Engineer: The target is a PaaI family thioesterase from Alcaligenaceae.

Target sequence: MTQVVAAPLTGEHFGLHIPFMEAIGLLSLTSDHQSAVTRLPWREDNTNSRGDVHGGALMSALDYTLSAAARAHIPESGMATIEMSTQFLNPARGDIDFTATCLQIIDEIAYCTAEARDAKQRLVATASASFKVVRKRDRNTRV

Starting minibinder: SEEEEDERIVRSQVRQLQRLIRFAKRKGLSKAEIRAIARNYFRQVKKLFKTPDAIREYARRARALLSA

Co-folded model of the target and the binder:
């Protein structure tokens, strides 16, 4: 039996170290071919003037979670965001869960969709994105 | 209401699908490839709706986008 522990360490993101995800406190919960799931615990530093989770923090968590869904299919590759579109549907209060799915990978582009929900399962936001698949060799040469 | 929320979600998801289709066309994907992406997108989006009427309305608008 493999260890099943919620990803309690910020900055540990499905095998990557991502300082910005650590900075907002994003937790990487699961990732497989079906979906990637993350959680953004509420913190004052991520809030807007009303104490709701800032749209920027939501978009950052969505971008990462969308890319993680794609990376689950090609784990040795990185994912570079080409385009992301977010619809904000309801105020983001408290802890927010993100679920993303990779729809298709064609011609080195991953197409993904995601949703964000609060603790009461209310839909807070949806997003779609496309990512350029960045192969291991390309990633090494771009450093 | 449920109906009002579903109507907002239909509009938002049709807009997102339209952007996805436009992007895929710009990248040179075939009609078959675009339809595959749209089918996978529909599978995820229908989970967002609370009423069968909203699912049907989304599907109607999505078909129109794919025919254009």
């Amino acid at each position: 039996m493999t260890q099943v522990v919620a990803a309690p360490l910020t900055g540990e993101h499905f095998g990557l170290h991502i300082p910005f995800m650590e900075a907002i406190g994003l937790l990487s919960l699961t990732s497989d071919h079906q979906s990637a799931v993350t959680r953004l615990p509420w913190r004052e530093d991520n809030t807007n003037s009303r104490g709701d989770v800032h749209g920027g923090a939501l978009m950052s968590a969505l971008d990462y979670t969308l890319s993680a869904a794609a990376r689950a299919h090609i784990p040795e590759s990185g994912m570079a965001t080409i385009e992301m579109s977010t619809q904000f549907l309801n105020p983001a209060r408290g802890d927010i869960d993100f679920t993303a799915t990779c729809l298709q990978i064609i011609d080195e582009i991953a197409y993904c969709t995601a949703e964000a929900r609060d603790a009461k399962q209310r839909l807070v936001a949806t997003a779609s994105a496309s990512f350029k698949v960045v192969r291991k060799r390309d990633r090494n040469t771009r450093v | 209401s449920e109906e009002e929320e579903d109507e907002r979600i239909v509009r938002s998801q049709v807009r997102q699908l339209q952007r996805l289709i436009r992007f895929a066309k710009r990248k040179g994907l075939s009609k078959a490839e675009i339809r595959a992406i749209a089918r996978n997108y529909f599978r995820q989006v229908k989970k967002l709706f609370k009423t069968p009427d909203a699912i049907r309305e989304y599907a109607r608008r999505a078909r129109a986008l794919l025919s254009a």

Analyst: All structures and binding effects here are computational predictions, with no experimental measurements behind them.

Engineer: The first variant makes binder edits Q16N and Y41F. Q16, in helix 1, hydrogen-bonds to target T126 and packs on Q87 and A127. Y41, in helix 2, lies against target L103 and T113. What happens?

Analyst: The pair is predicted to impair binding severely. No reliable pose emerges, so I cannot separate shortening the amide side chain from removing the tyrosine hydroxyl. The starting design remains our template.

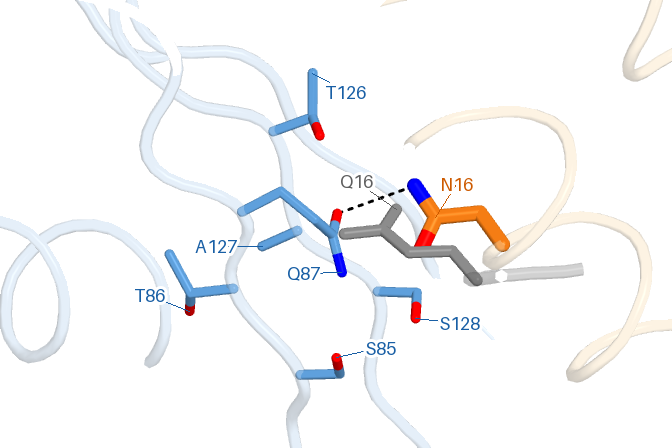
Q16N near target Q87, T126 and A127, with the old side chain gray, the new one orange and target residues blue. Throughout, dashed lines are the polar contacts of just the one model drawn; some don't hold up in repeat predictions, and the text doesn't count them.

Engineer: What about F23L with L48I? F23, in helix 1, packs against target I82, I109, Y111 and S130, while L48, in helix 2, touches target E115 and L123.

Analyst: That scores far below the template. L23 keeps only target Y111 and S130, and I48 only L123. Binder I9 also leaves target L123, and binder Q16 trades a hydrogen bond to target T126 for one to S85. Thinner packing may contribute, though neither edit is isolated.

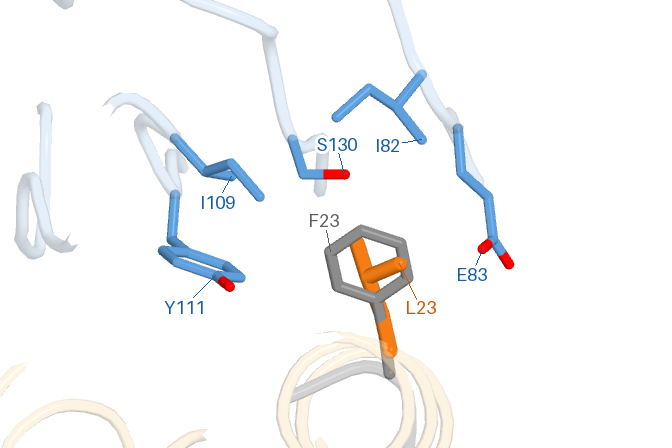
F23L beside target I82, I109, Y111 and S130.

Engineer: And R26K with L48M? R26, in helix 1, forms a salt bridge with target E83, and L48 again starts against target E115 and L123.

Analyst: The modelled interaction gets much weaker, with no dependable placement of the binder. Lysine keeps the charge and methionine stays hydrophobic, so simple chemistry offers little explanation.

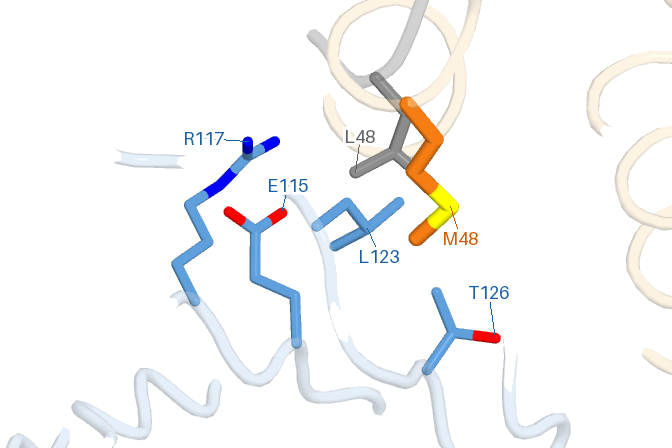
L48M near target E115, R117 and L123.

Engineer: Take R8I and L29F. R8, early in helix 1, hydrogen-bonds to the backbone of target L89. L29, in the loop between helices, rests on target I106 and Y111.

Analyst: The calculation strongly disfavors them, and the pose is uncertain. Isoleucine's side chain cannot donate that hydrogen bond, and phenylalanine might crowd the loop. Either could matter.

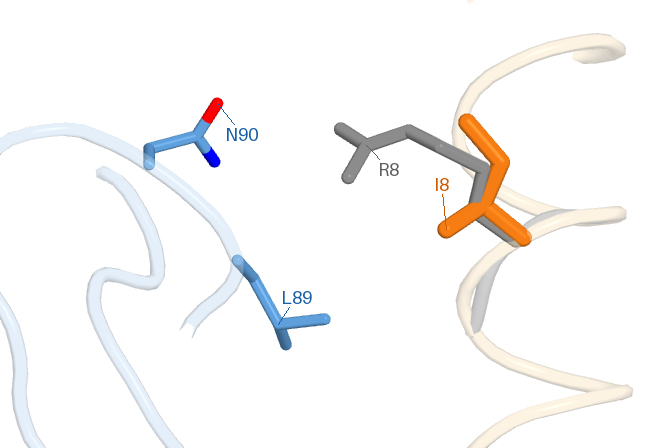
R8I near target L89 and N90, overlaid on the template's pose.

Engineer: What does R8T do alone, replacing that same partner of the target L89 backbone?

Analyst: It scores below the template. T8 only grazes target L89, and the hydrogen bond is gone. Threonine is polar but probably too short, which suggests this position needs reach as well as a donor.

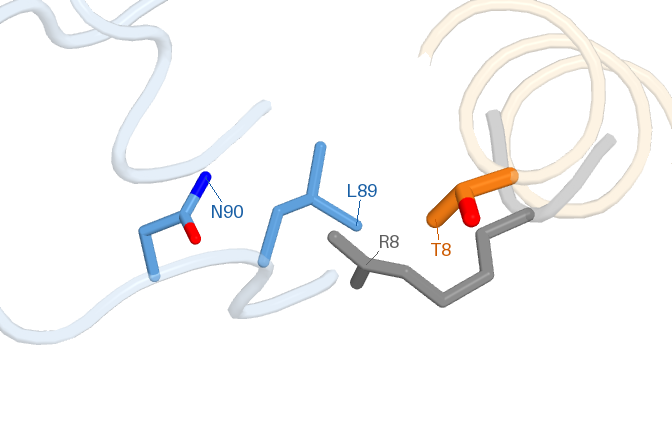
R8T beside target L89 and N90.

Engineer: In helix 2, consider I37N and N40W. I37 packs on target Q104, I106 and Y111. N40 lies against target L103 and hydrogen-bonds to its backbone and to Q104.

Analyst: They are predicted to destabilize the complex greatly, and no trustworthy pose results. A polar amide may suit that largely hydrophobic patch poorly, while tryptophan may be too bulky to preserve the neighboring hydrogen bonds.

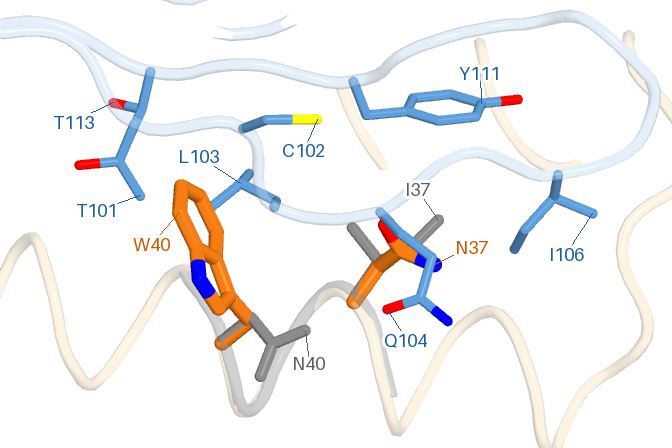
I37N and N40W near target L103, Q104, I106 and Y111, overlaid on the template's pose.

Engineer: How about F23Y with K47M? F23 sits on the target patch around I82, I109 and Y111, and K47, in helix 2, only brushes target R117.

Analyst: Predicted binding is badly impaired, and the binder has no clear placement. The added hydroxyl might not fit, or the lost charge might matter, but there are no usable contacts to decide from.

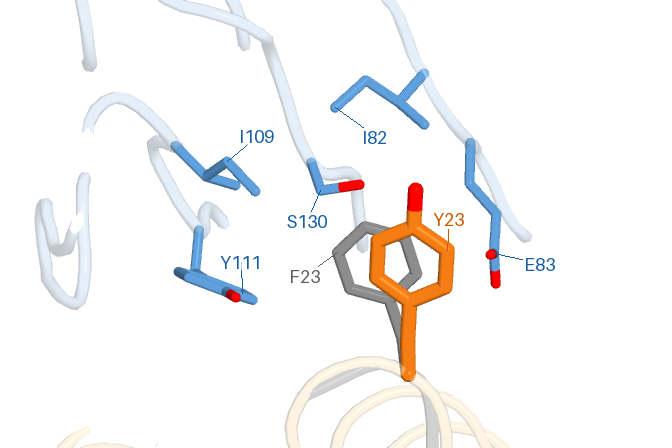
F23Y near target I82, I109 and Y111, overlaid on the template's pose.

Engineer: Now F23T with N40K. F23 covers that same patch, and N40 hydrogen-bonds to target Q104 and the L103 backbone.

Analyst: This pair is predicted to improve binding and becomes the template. T23 hydrogen-bonds to target E83, and K40 retains the interactions asparagine made. Binder Q16 adds packing on target T126, and binder K27 on target I82. A small hydroxyl-bearing residue may suit the acidic edge of this patch, although the credit belongs to both edits together.

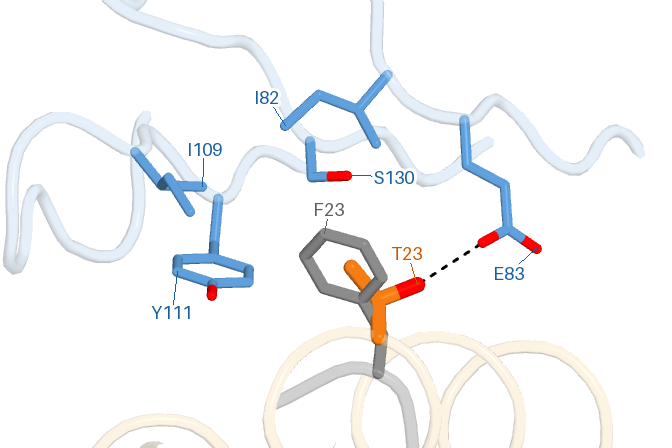
F23T beside target I82, E83 and Y111.

Engineer: From there, what of R26L and E33P? R26 pairs with target E83, and E33, in helix 2, packs on target I106.

Analyst: The variant scores about level with the template, so neither edit is kept. L26 has no lasting target contact, while P33 still touches target I106. The salt bridge appears dispensable here, unless proline offsets its loss.

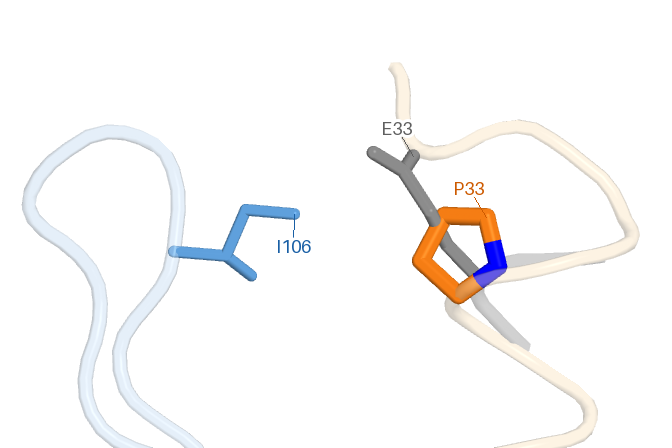
E33P beside target I106.

Engineer: Next come R19Y and A24E, both in helix 1. In this template R19 lightly touches target E83 and S85, and A24 packs on target Y111.

Analyst: The modelled interaction weakens sharply, leaving the pose unresolved. Glutamate may put a charge where only a small nonpolar group fits, and tyrosine removes a positive charge near target E83.

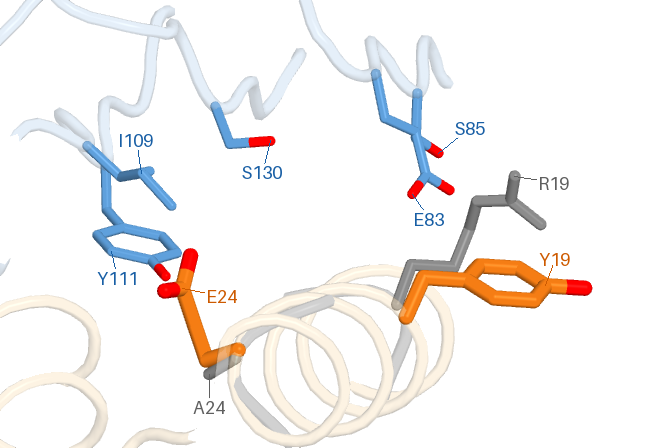
R19Y and A24E near target E83, S85 and Y111, overlaid on the template's pose.

Engineer: And S12A alone? S12, in helix 1, packs against target Q87.

Analyst: The calculation favors it, so A12 joins the template. It still packs on target Q87. Binder L20 gains contact with target A129, while binder Q13 and K27 lose packing on target T126 and I82, respectively. Serine made no hydrogen bond to the target, so alanine plausibly offers the same contact with a better helix former and no hydroxyl to bury.

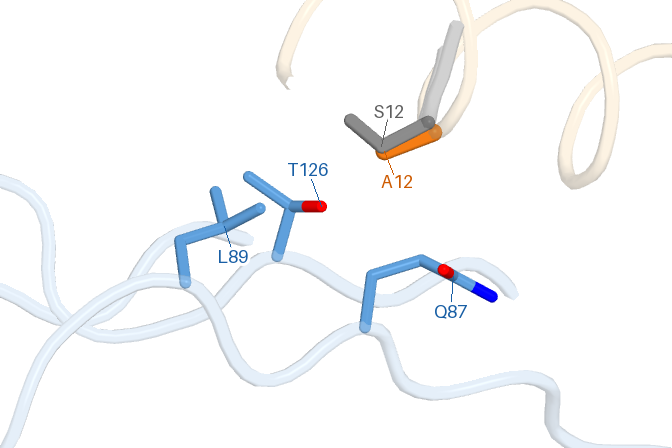
S12A near target Q87, L89 and T126.

Engineer: Suppose we make I9F and L29M. I9, in helix 1, touches target L123, and the loop's L29 touches target I106 and Y111.

Analyst: The result scores far below the template. Both keep their partners, with F9 adding target L89 and M29 adding target I109. Binder L20 moves from target A129 toward Y111, and binder I37 gains target I106. These mostly added contacts do not explain the drop.

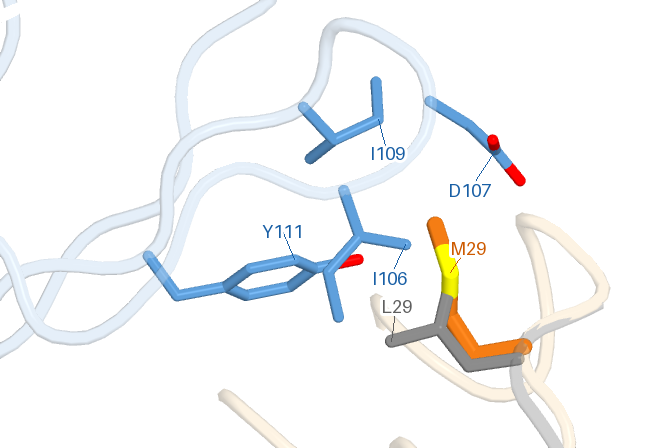
L29M among target I106, I109 and Y111.

Engineer: What about R8M with L20V? R8 bonds to the target L89 backbone, and L20, midway along helix 1, packs on target S128 and A129.

Analyst: They are predicted to destabilize the complex, and the pose shifts. M8 packs on target Q87 and L89 without the hydrogen bond, and V20 touches target Y111 instead of leucine's partners. Binder E5 gains a hydrogen bond to target N90, but binder Q13 and Q16 both lose theirs to target T126. Losing these polar anchors may outweigh the gains.

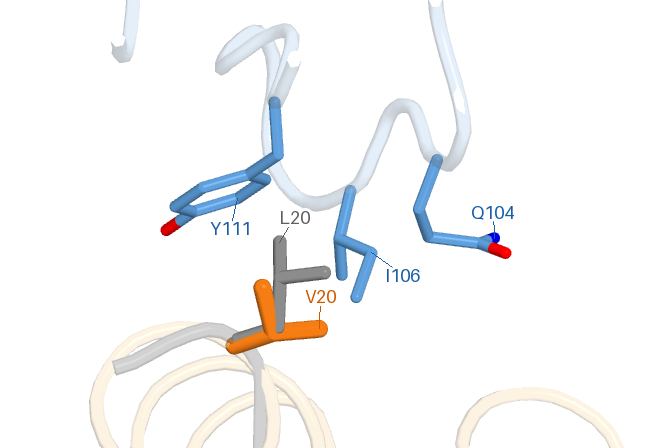
L20V near target Q104, I106 and Y111, with the earlier binder overlaid on the variant's pose.

Engineer: Then R19N with E33I? R19 now forms a salt bridge with target E83, and E33 rests on target I106.

Analyst: This is strongly disfavored by the calculation. N19 hydrogen-bonds to target S85, and I33 stays on target I106. Binder R22 takes up a salt bridge with target E83, and binder L20 loses target A129. The substitute bridge may be a poor replacement, but R19N is not isolated.

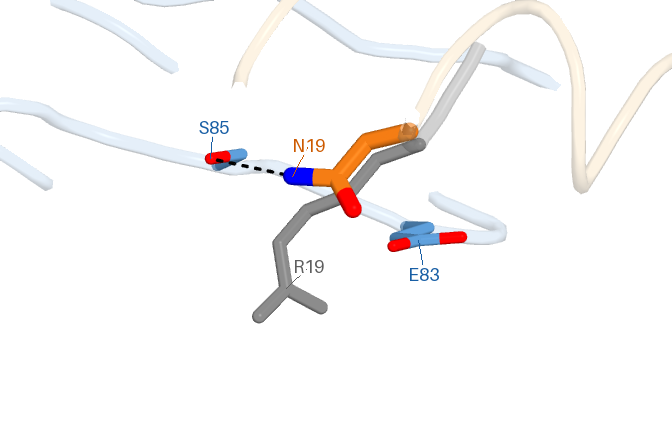
R19N beside target E83 and S85.

Engineer: How does L20F fare by itself, given leucine's packing on target S128 and A129?

Analyst: It is predicted to impair binding heavily. F20 keeps those partners and also reaches target L103, Y111 and C112, so the contacts alone do not account for it. The rigid ring may prevent the helix from settling closely. With the valine variant, this hints that leucine's size and shape suit the site.

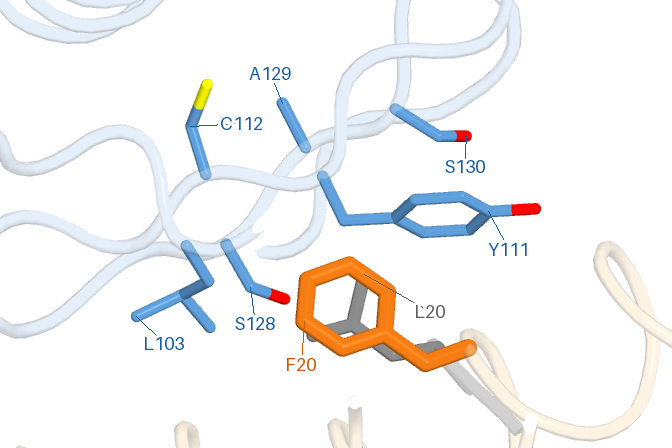
F20 from the L20F edit among target L103, Y111, C112, S128 and A129.

Engineer: Consider Q16R and E33H. Q16 packs on target Q87, T126, A127 and S128 and hydrogen-bonds to T126, while E33 touches target I106.

Analyst: The modelled interaction becomes far weaker, and no convincing pose is found. A long, charged arginine may not fit so close to the target's strands, though histidine could contribute too.

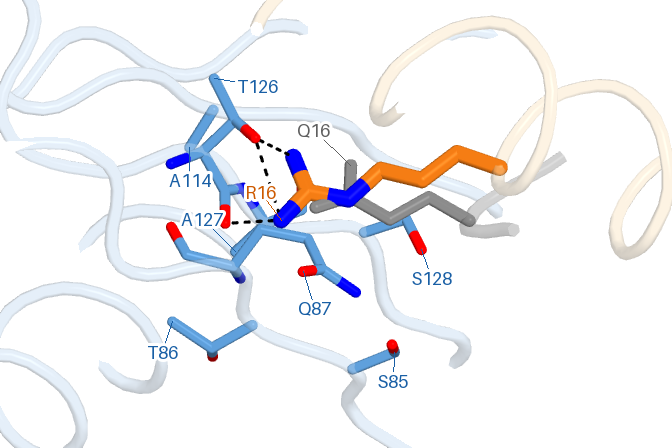
Q16R near target Q87, T126, A127 and S128.

Engineer: And Q16N with E33Q, starting from those same contacts around target T126 and I106?

Analyst: These are predicted to stabilize the complex, and both enter the template. N16 hydrogen-bonds to target S85 and T126, packs on A127 and S128, and makes a backbone hydrogen bond with S128. Q33 stays on target I106. Binder Q13, R15 and L20 add packing on target T126, Q87 and Y111, respectively. The shorter amide may fit the strands more snugly, and Q33 removes a negative charge that lay near target D107 in the starting design.

Engineer: How does that square with Q16N in the first variant?

Analyst: There it came with Y41F, on a different template. Either Y41F was costly or asparagine depends on the other edits, and these variants cannot distinguish the two.

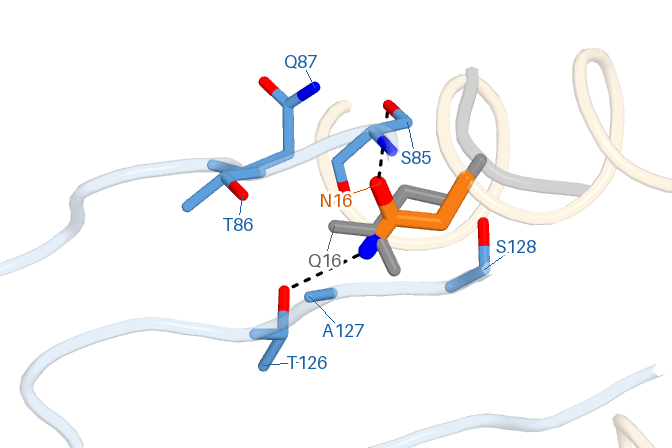
Q16N among target S85, T126, A127 and S128.

Engineer: What about I34V and R43E? Both sit in helix 2 without persistent target contacts.

Analyst: Predicted binding is essentially unchanged, and the template stays. Neither new residue engages the target steadily, which probably explains why even a charge reversal is tolerated.

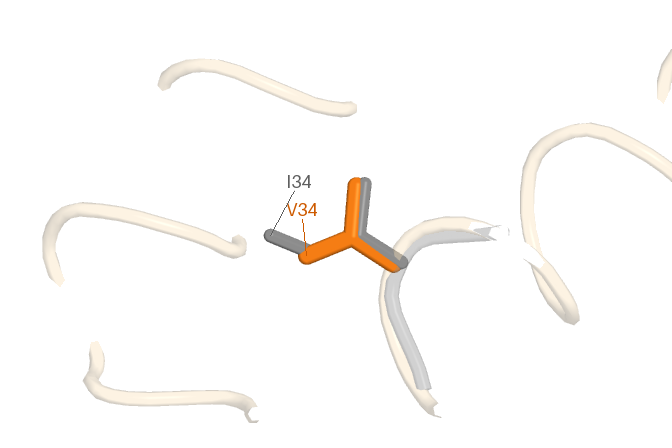
I34V, with no target residue close enough to be drawn.

Engineer: Which design comes out best overall?

Analyst: The one carrying S12A, Q16N, F23T, E33Q and N40K. It scores far above the starting design, and its interface is predicted with confidence.

Final sequence: SEEEEDERIVRAQVRNLQRLIRTAKRKGLSKAQIRAIARKYFRQVKKLFKTPDAIREYARRARALLSA

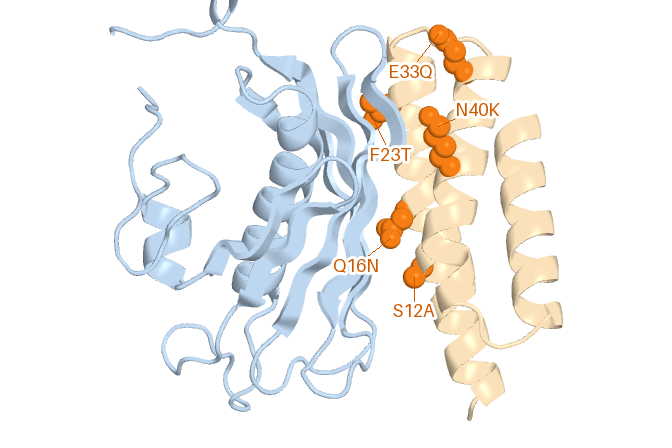
The whole final complex, with the target pale blue, the binder pale orange and side chains that differ from the start as orange spheres.

Engineer: So what does this target want from a binder?

Analyst: The predictions favor helices lying across its strands, mixing polar anchors with modestly sized packing groups. In helix 1, that means a long donor at R8 for the target L89 backbone, a small A12 against target Q87, and the amides Q13 and N16 bonding to target T126, with N16 also reaching S85. Binder R19 and T23 supply a positive charge and a hydroxyl for target E83, while the R26 bridge seems less essential.

The favored hydrophobic contacts come from binder L20, A24, L29 and I37 around target Y111, with L20 also on S128 and A129. In helix 2, binder Q33 covers target I106, K40 donates hydrogen bonds to target Q104 and the L103 backbone, and Q44 bonds to target T101. Binder Y41 packs on target L103 and T113, K47 pairs with target E115, and L48 meets target L123.

The predictions argue most directly against threonine at binder position 8 and phenylalanine at 20. Paired edits suggest, less firmly, avoiding extra bulk at 9, 16 and 29, charge at 24, polarity at 37, and loss of the arginine at 19. Here, touching more of the target does not by itself improve predicted binding.